Scientist: The surface this binder covers consists mostly of two target loops, one rich in cysteine and proline and the other in methionine, with a helix alongside. The target is a DUF6438 domain-containing protein from Marivirga, possibly just one domain of it.

The target sequence is MNIMKYNFYSFALVLLFLMSCKTSSSSTSAQKAEEIFSLNTTSCMGPCPVFELSLYGDKSLVFNGKENTEVSGKHEVVLTDEQFEALLGIIESADWLSLDNEYKTNMMDLPTQKFTYNRKGISKNVSRYGAGPESIANMSDTILTFVQEQVFNK

The starting minibinder, 70 residues long, is MYVDILIDGKIYKAIPIILNPYKDLVYLKYYKDGEKKPRAIPIKAKNKKIEKGIYKFKPKGKERKIKILN

Co-folded model of the target and the binder:
Amino acid sequence: MNIMKYNFYSFALVLLFLMSCKTSSSSTSAQKAEEIFSLNTTSCMGPCPVFELSLYGDKSLVFNGKENTEVSGKHEVVLTDEQFEALLGIIESADWLSLDNEYKTNMMDLPTQKFTYNRKGISKNVSRYGAGPESIANMSDTILTFVQEQVFNK
Amino acid sequence: MYVDILIDGKIYKAIPIILNPYKDLVYLKYYKDGEKKPRAIPIKAKNKKIEKGIYKFKPKGKERKIKILN
């Protein structure tokens, strides 16, 4: 029986175990299920983009292009720091705390944009039907353009 | 500041409005057949410039044509 052989394998196994334990302990820090922003759009009587988008605090993005989008179908990605900061900058160009929960106009056949914002101690749901401040009026187009061009390279 | 539009053989006066979130769409606001609320038809209009011609729209998913007469 070779005692030197067993000691060598035991030592190597302990070293590998310690290195694995140190490197893998941070994987549970993926507490990224918290949605910080979402945007959902509805159809209109023409070529309006219809899509769903969710941004999470771990920088993950879920996008679902449903109609009239250059990116079709459901996509899940983790944004780079640069992409996350740029998208967040677009979102936070609006003063969410000051917004109403609903903006509507007396007109038929418009699409609706539904926003949720949950960040910096603010929790807001905004439904926009053809009205509202300029800060949210263009946000859907700006976000869609950014995501398609800068995240999905379209 | 209105355009004449032809839909299913009937002419309506429409006012172009900018209520949409998308840069190359313009909404045409018009009143259909005595309705109290106006309707909005989105058309493709590069740089928000409306031109005479035929456009498509999809009321309730069915494709139809609109002609801008002026």

Colleague: Those target loops run from S43 to P49 and from N106 to P111, and the helix carries D141. All structures and binding outcomes here are computed predictions, not measurements. Each step makes substitutions in the binder and is compared with the parent, the best design so far.

Scientist: What happens with K37V and A40L together?

Colleague: The predicted effect is strongly negative. In the parent, loop residue K37 rests against target N106 and M108. Strand residue A40 touches target M107 and L110 and forms a backbone hydrogen bond with M108. The variant has no reliable docking position. Leucine may crowd that close backbone pairing, but this step cannot separate the substitutions.

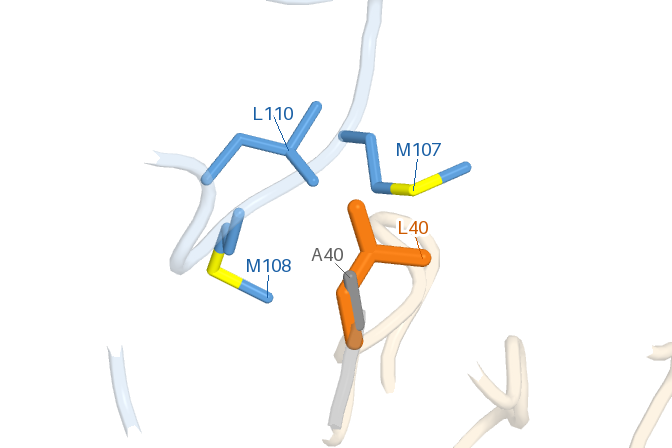
A40L laid onto the parent's pose by target M107, M108 and L110, with the old side chain gray, the new one orange and target residues blue. Here and below, any dashes link polar atoms that lie close in one sampled model; a bond that most other predictions lack is treated as absent in the text.

Scientist: And A40M alone?

Colleague: It is predicted to impair binding severely, and again the binder cannot be placed with confidence. Methionine is flexible and hydrophobic, like its target neighbors, but much longer than alanine. I infer that there is little room where the backbones meet.

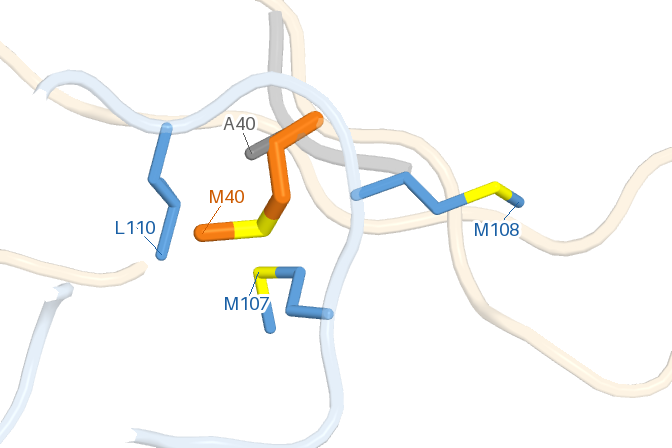
A40M laid onto the parent's pose, beside target M107, M108 and L110.

Scientist: What about reversing a charge with K29E?

Colleague: The predicted effect is neutral, so the parent stays. Either residue at this strand position leans on target M107, suggesting that the contact depends little on charge. Elsewhere, binder L19 and Y22 gain some contacts and lose others.

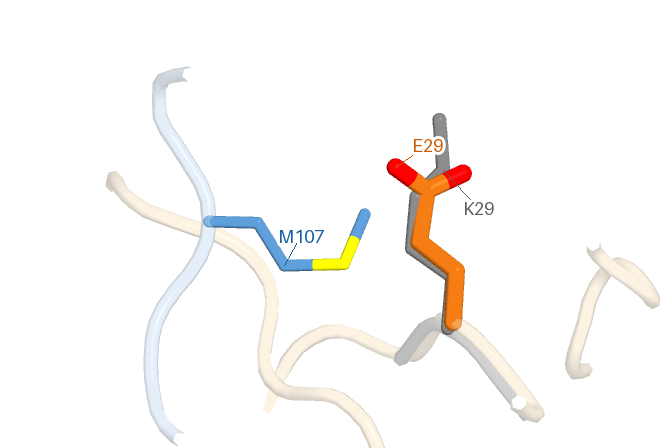
K29E next to target M107.

Scientist: How do Y22P and F57N fare as a pair?

Colleague: They are predicted to improve binding greatly, and this becomes the parent. Loop residue Y22 contacts target P49, S140 and D141, with a hydrogen bond to S140, whereas proline nestles against C48 and P49. Strand residue F57 lies on target M45, whereas asparagine hydrogen-bonds to its backbone and touches G46. Binder N20 also gains contact with target A137 and a hydrogen bond to N138, while binder K58 loses its backbone bond to M45 and L19 leaves M107. Both smaller residues plausibly fit the cysteine loop well, but neither can take sole credit.

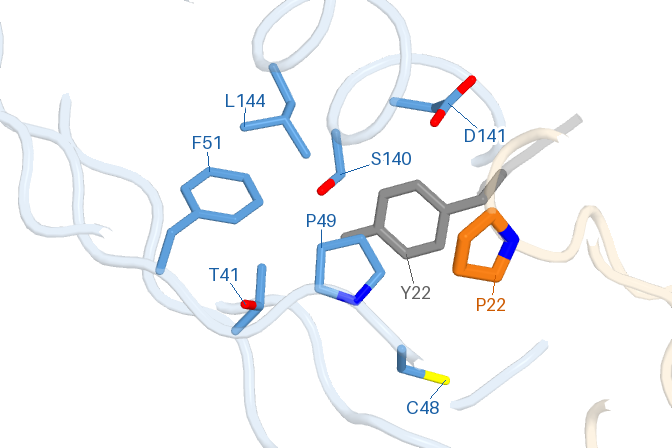
Y22P among target residues including C48, P49, S140 and D141.

Scientist: From that parent, what do K23P and I41F do?

Colleague: Their predicted effect is strongly negative. Loop residue K23 makes a backbone hydrogen bond to target D141, and proline keeps only a touch there. Proline lacks an amide hydrogen, which could explain that loss. Strand residue I41 grazes target M45, while phenylalanine finds no lasting contact. Either change could be responsible.

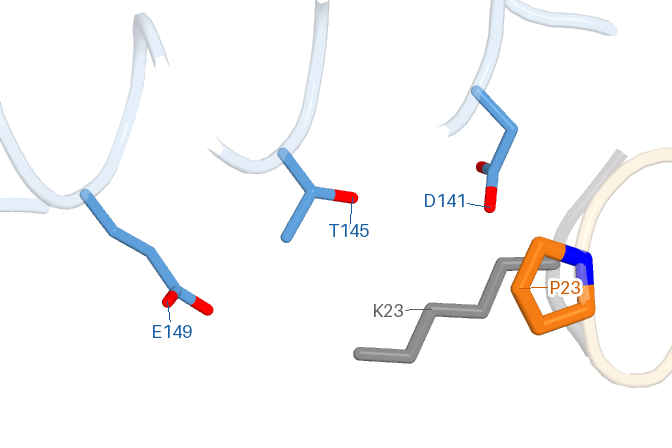
K23P near target D141, T145 and E149.

Scientist: Suppose we combine K29F and R39F.

Colleague: Predicted binding is badly impaired, with no dependable binding position. The parent's K29 touches target M107, and strand residue R39 lies along target M108 and forms a salt bridge with D109. Phenylalanine cannot make that bridge, though a bulky ring at 29 might also hurt.

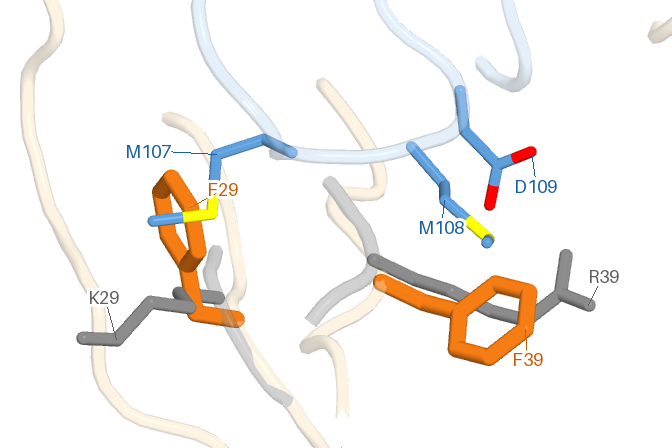
R39F and K29F with target M107, M108 and D109.

Scientist: What does Y27I do?

Colleague: The predicted effect is negative. On its strand, Y27 spans target L110 and P111, but isoleucine reaches only L110. Binder E35 also loses contact with target M108. Aromatic rings sit well against proline, so the tyrosine probably covers this patch better.

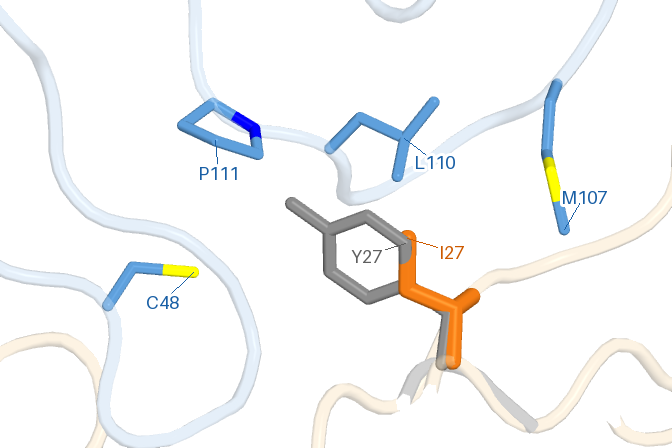
Y27I with target C48, M107, L110 and P111.

Scientist: And K23F?

Colleague: That is predicted to impair binding sharply. The backbone bond to target D141 disappears, and phenylalanine only brushes D141 and T145. Since proline loses this bond too, lysine may favor the local arrangement that permits it, perhaps helped by its positive charge near an acidic surface.

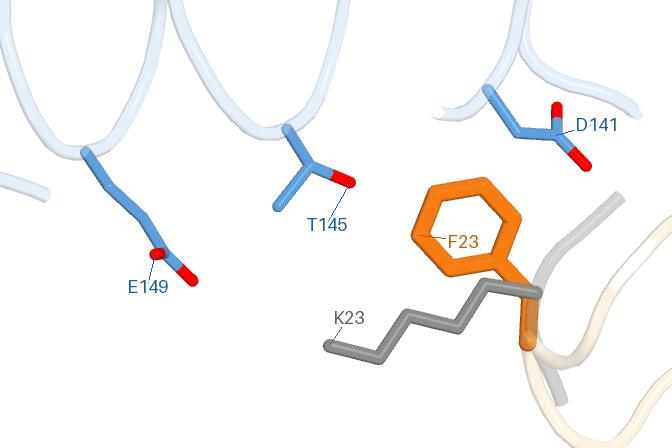
K23F near target D141, T145 and E149.

Scientist: How about L25Y?

Colleague: The predicted effect is negative, and large. Strand residue L25 fits against target P47 and C48. Tyrosine keeps P47 and adds a hydrogen bond to its backbone, but loses C48. The new bond apparently cannot make up for leucine's nonpolar fit.

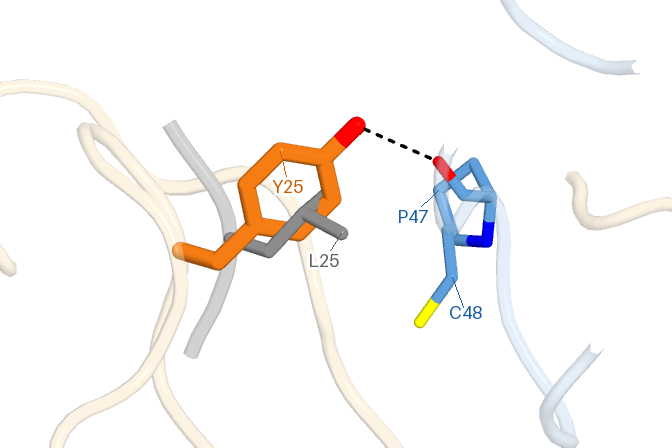
L25Y beside target P47 and C48.

Scientist: What comes of R39K with K44M?

Colleague: The pair is predicted to impair binding greatly. The parent has R39 bridging to target D109 and strand residue K44 just grazing target P47, while the variant has no trustworthy placement. R39's larger role makes it a suspect, but this step doesn't isolate it.

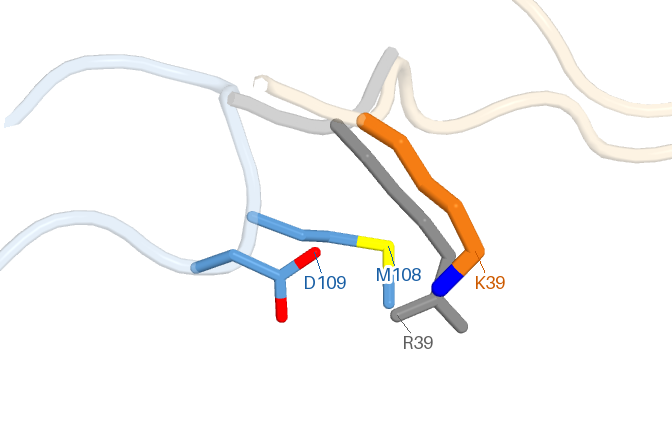
R39K with target M108 and D109.

Scientist: And Y27M with E35I?

Colleague: Their predicted effect is heavily negative. Methionine only skims target L110 and P111, which tyrosine covers, and isoleucine in the loop at 35 hardly reaches target M108, where glutamate rests. Binder N20 loses its bond to target N138, and binder P42 trades target C44 and C48 for P47, while binder K37 gains target M107. This fits a preference for the ring at 27, though E35I may contribute.

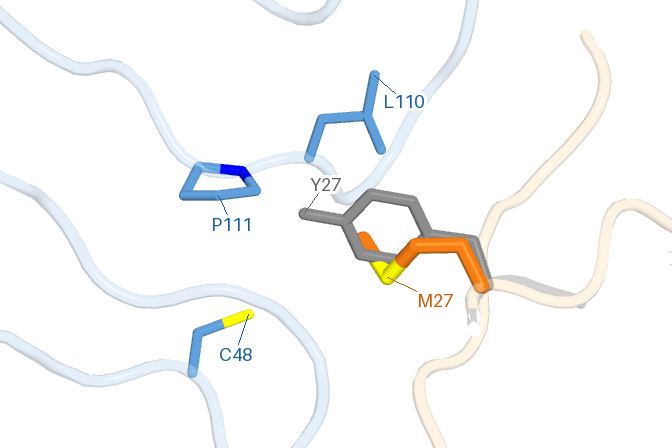
Y27M with target C48, L110 and P111.

Scientist: What does R39K do by itself?

Colleague: Even alone, it is predicted to impair binding severely. Lysine retains both the contact with target M108 and the salt bridge to D109. Binder E35 loses target M108 and binder P42 gains target P47, but these shifts don't explain so large a drop. Arginine's flat guanidinium group may offer a geometry that lysine cannot match.

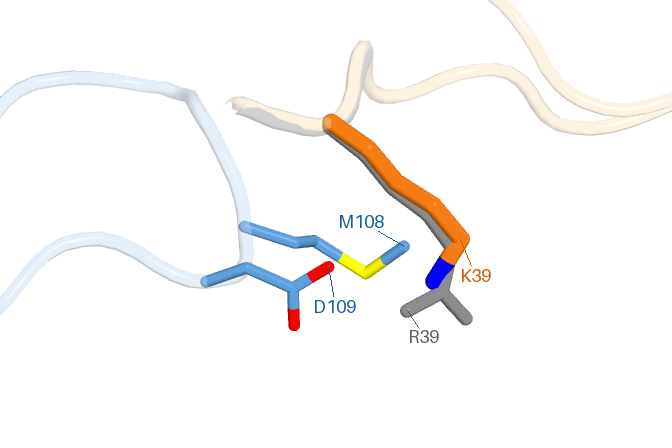
R39K alone, beside target M108 and D109.

Scientist: What about A40V?

Colleague: The predicted effect is strongly negative. The parent's A40 pairs with the backbone of target M108 and touches L110, but valine leaves the binder's position uncertain. Even this modest enlargement seems to exceed the available space.

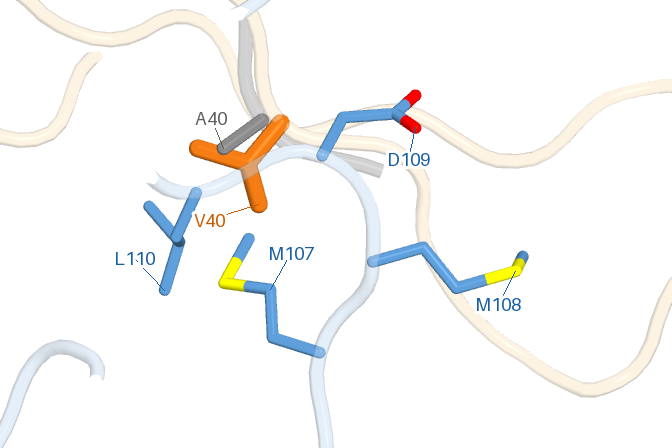
A40V laid onto the parent's pose, by target M107, M108, D109 and L110.

Scientist: And P38A together with A40V?

Colleague: Again, predicted binding is greatly impaired, and no convincing complex emerges. In the parent, loop residue P38 touches target M107 and, like A40, bonds to the backbone of M108. Alanine at 38 doesn't rescue the valine, and since A40V is so damaging alone, P38A's own effect is hidden.

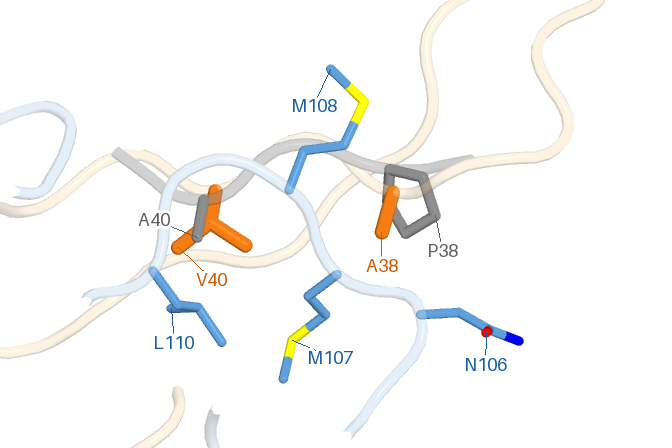
A40V and P38A with target N106, M107, M108 and L110.

Scientist: How does L25I fare?

Colleague: It is predicted to impair binding by a wide margin. Isoleucine still touches target P47 and C48, and binder P42 gains P47, so the contacts offer no explanation. Branching closer to the backbone may alter the fit, which would mean that shape matters here as well as hydrophobicity.

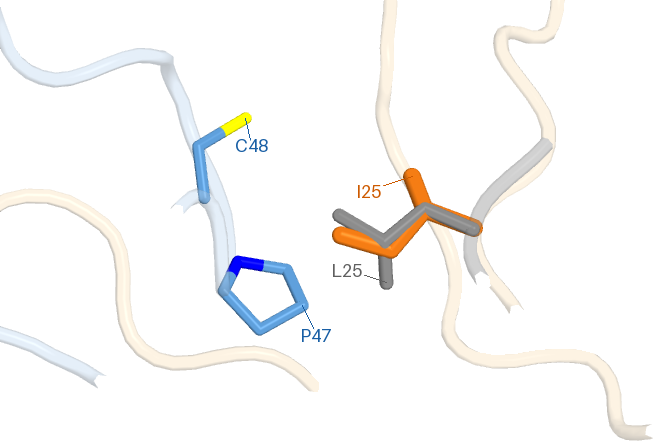
L25I beside target P47 and C48.

Scientist: What about L19T with A40L?

Colleague: The predicted effect is very negative, with no settled docking position. In the parent, loop residue L19 contacts target L110 and G130 and makes a backbone bond to R128. Threonine offers less nonpolar surface, but every enlargement of A40 has come with the same loss of placement, so we learn little about 19.

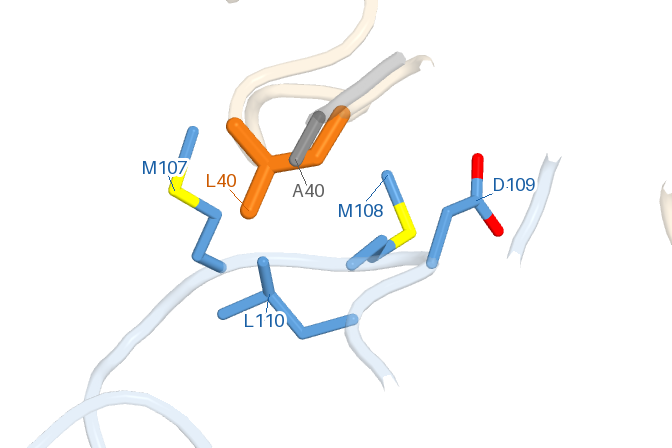
A40L laid onto the parent's pose, near target M107, M108, D109 and L110.

Scientist: And I41V?

Colleague: This is predicted to improve binding, and it becomes the parent. Both isoleucine and valine only graze target M45, so the contacts don't account for the gain. A smaller side chain might let this strand, between A40 and P42, settle more comfortably.

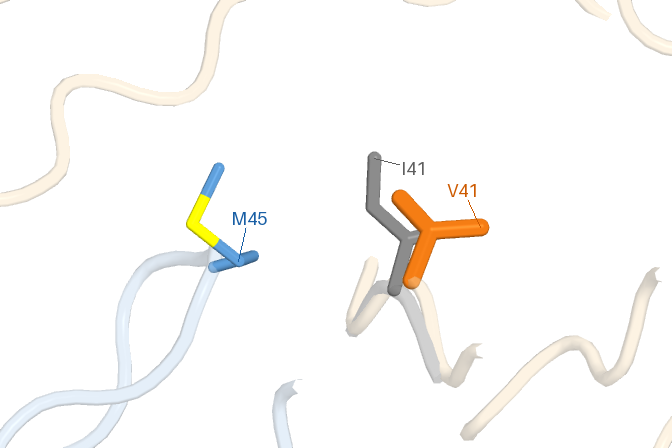
I41V near target M45.

Scientist: What does P59V do on that background?

Colleague: The predicted effect is positive, so it is carried forward. Valine lies against target M45 as proline does, and binder Y27 regains a contact with target P111 that this parent lacks. Valine generally suits a strand better than proline, which may help present this position to the methionine.

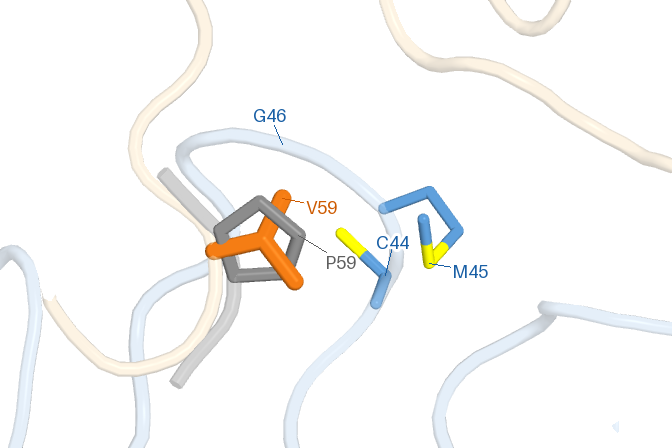
P59V with target C44, M45 and G46.

Scientist: What about L25Q with R39K?

Colleague: Together they are predicted to impair binding strongly. Like tyrosine, glutamine touches target P47 and bonds to its backbone but gives up C48. Lysine keeps target M108 and the salt bridge, yet loses arginine's snug contact with D109. Binder L19 and Y27 lose target T105 and P111 respectively, while A40 gains M107. R39K is harmful alone in an earlier parent, so glutamine's share is unclear.

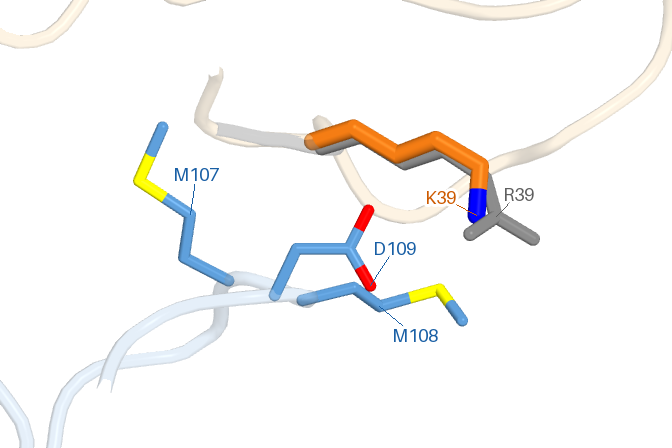
R39K with target M107, M108 and D109.

Scientist: Which design comes out best overall?

Colleague: The one carrying Y22P, F57N, I41V and P59V. Its modelled interface is confident, and its predicted binding is greatly improved over the start.

Its sequence is MYVDILIDGKIYKAIPIILNPPKDLVYLKYYKDGEKKPRAVPIKAKNKKIEKGIYKNKVKGKERKIKILN

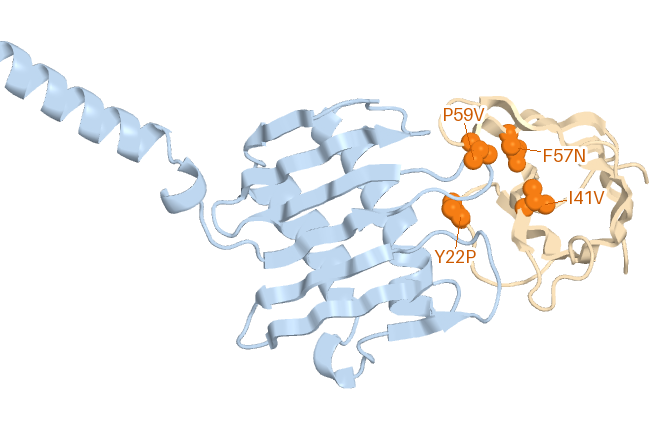
The final complex, with the target pale blue, the binder pale orange and side chains that differ from the start as orange spheres.

Scientist: So what does this target want from a binder?

Colleague: The predictions favor a close fit to both loops. Against target M107 to P111, binder P38 and A40 pair with the M108 backbone, with tiny alanine at 40. Arginine at 39 meets target D109, and tyrosine at 27 covers L110 and P111.

Against the target's cysteine loop, they favor leucine at 25 for P47 and C48, with binder P42 resting on C44 to G46. Proline at 22 and a backbone-bonding asparagine at 57 are favored as a pair, and valine at 41 and 59 near target M45. Lysine at 23 keeps the backbone bond to target D141, while position 29 tolerates either charge.

They disfavor enlarging 40, removing the ring at 27, and replacing K23, L25 or R39. Even conservative substitutions such as L25I and R39K are predicted to be costly, although their contacts look nearly unchanged.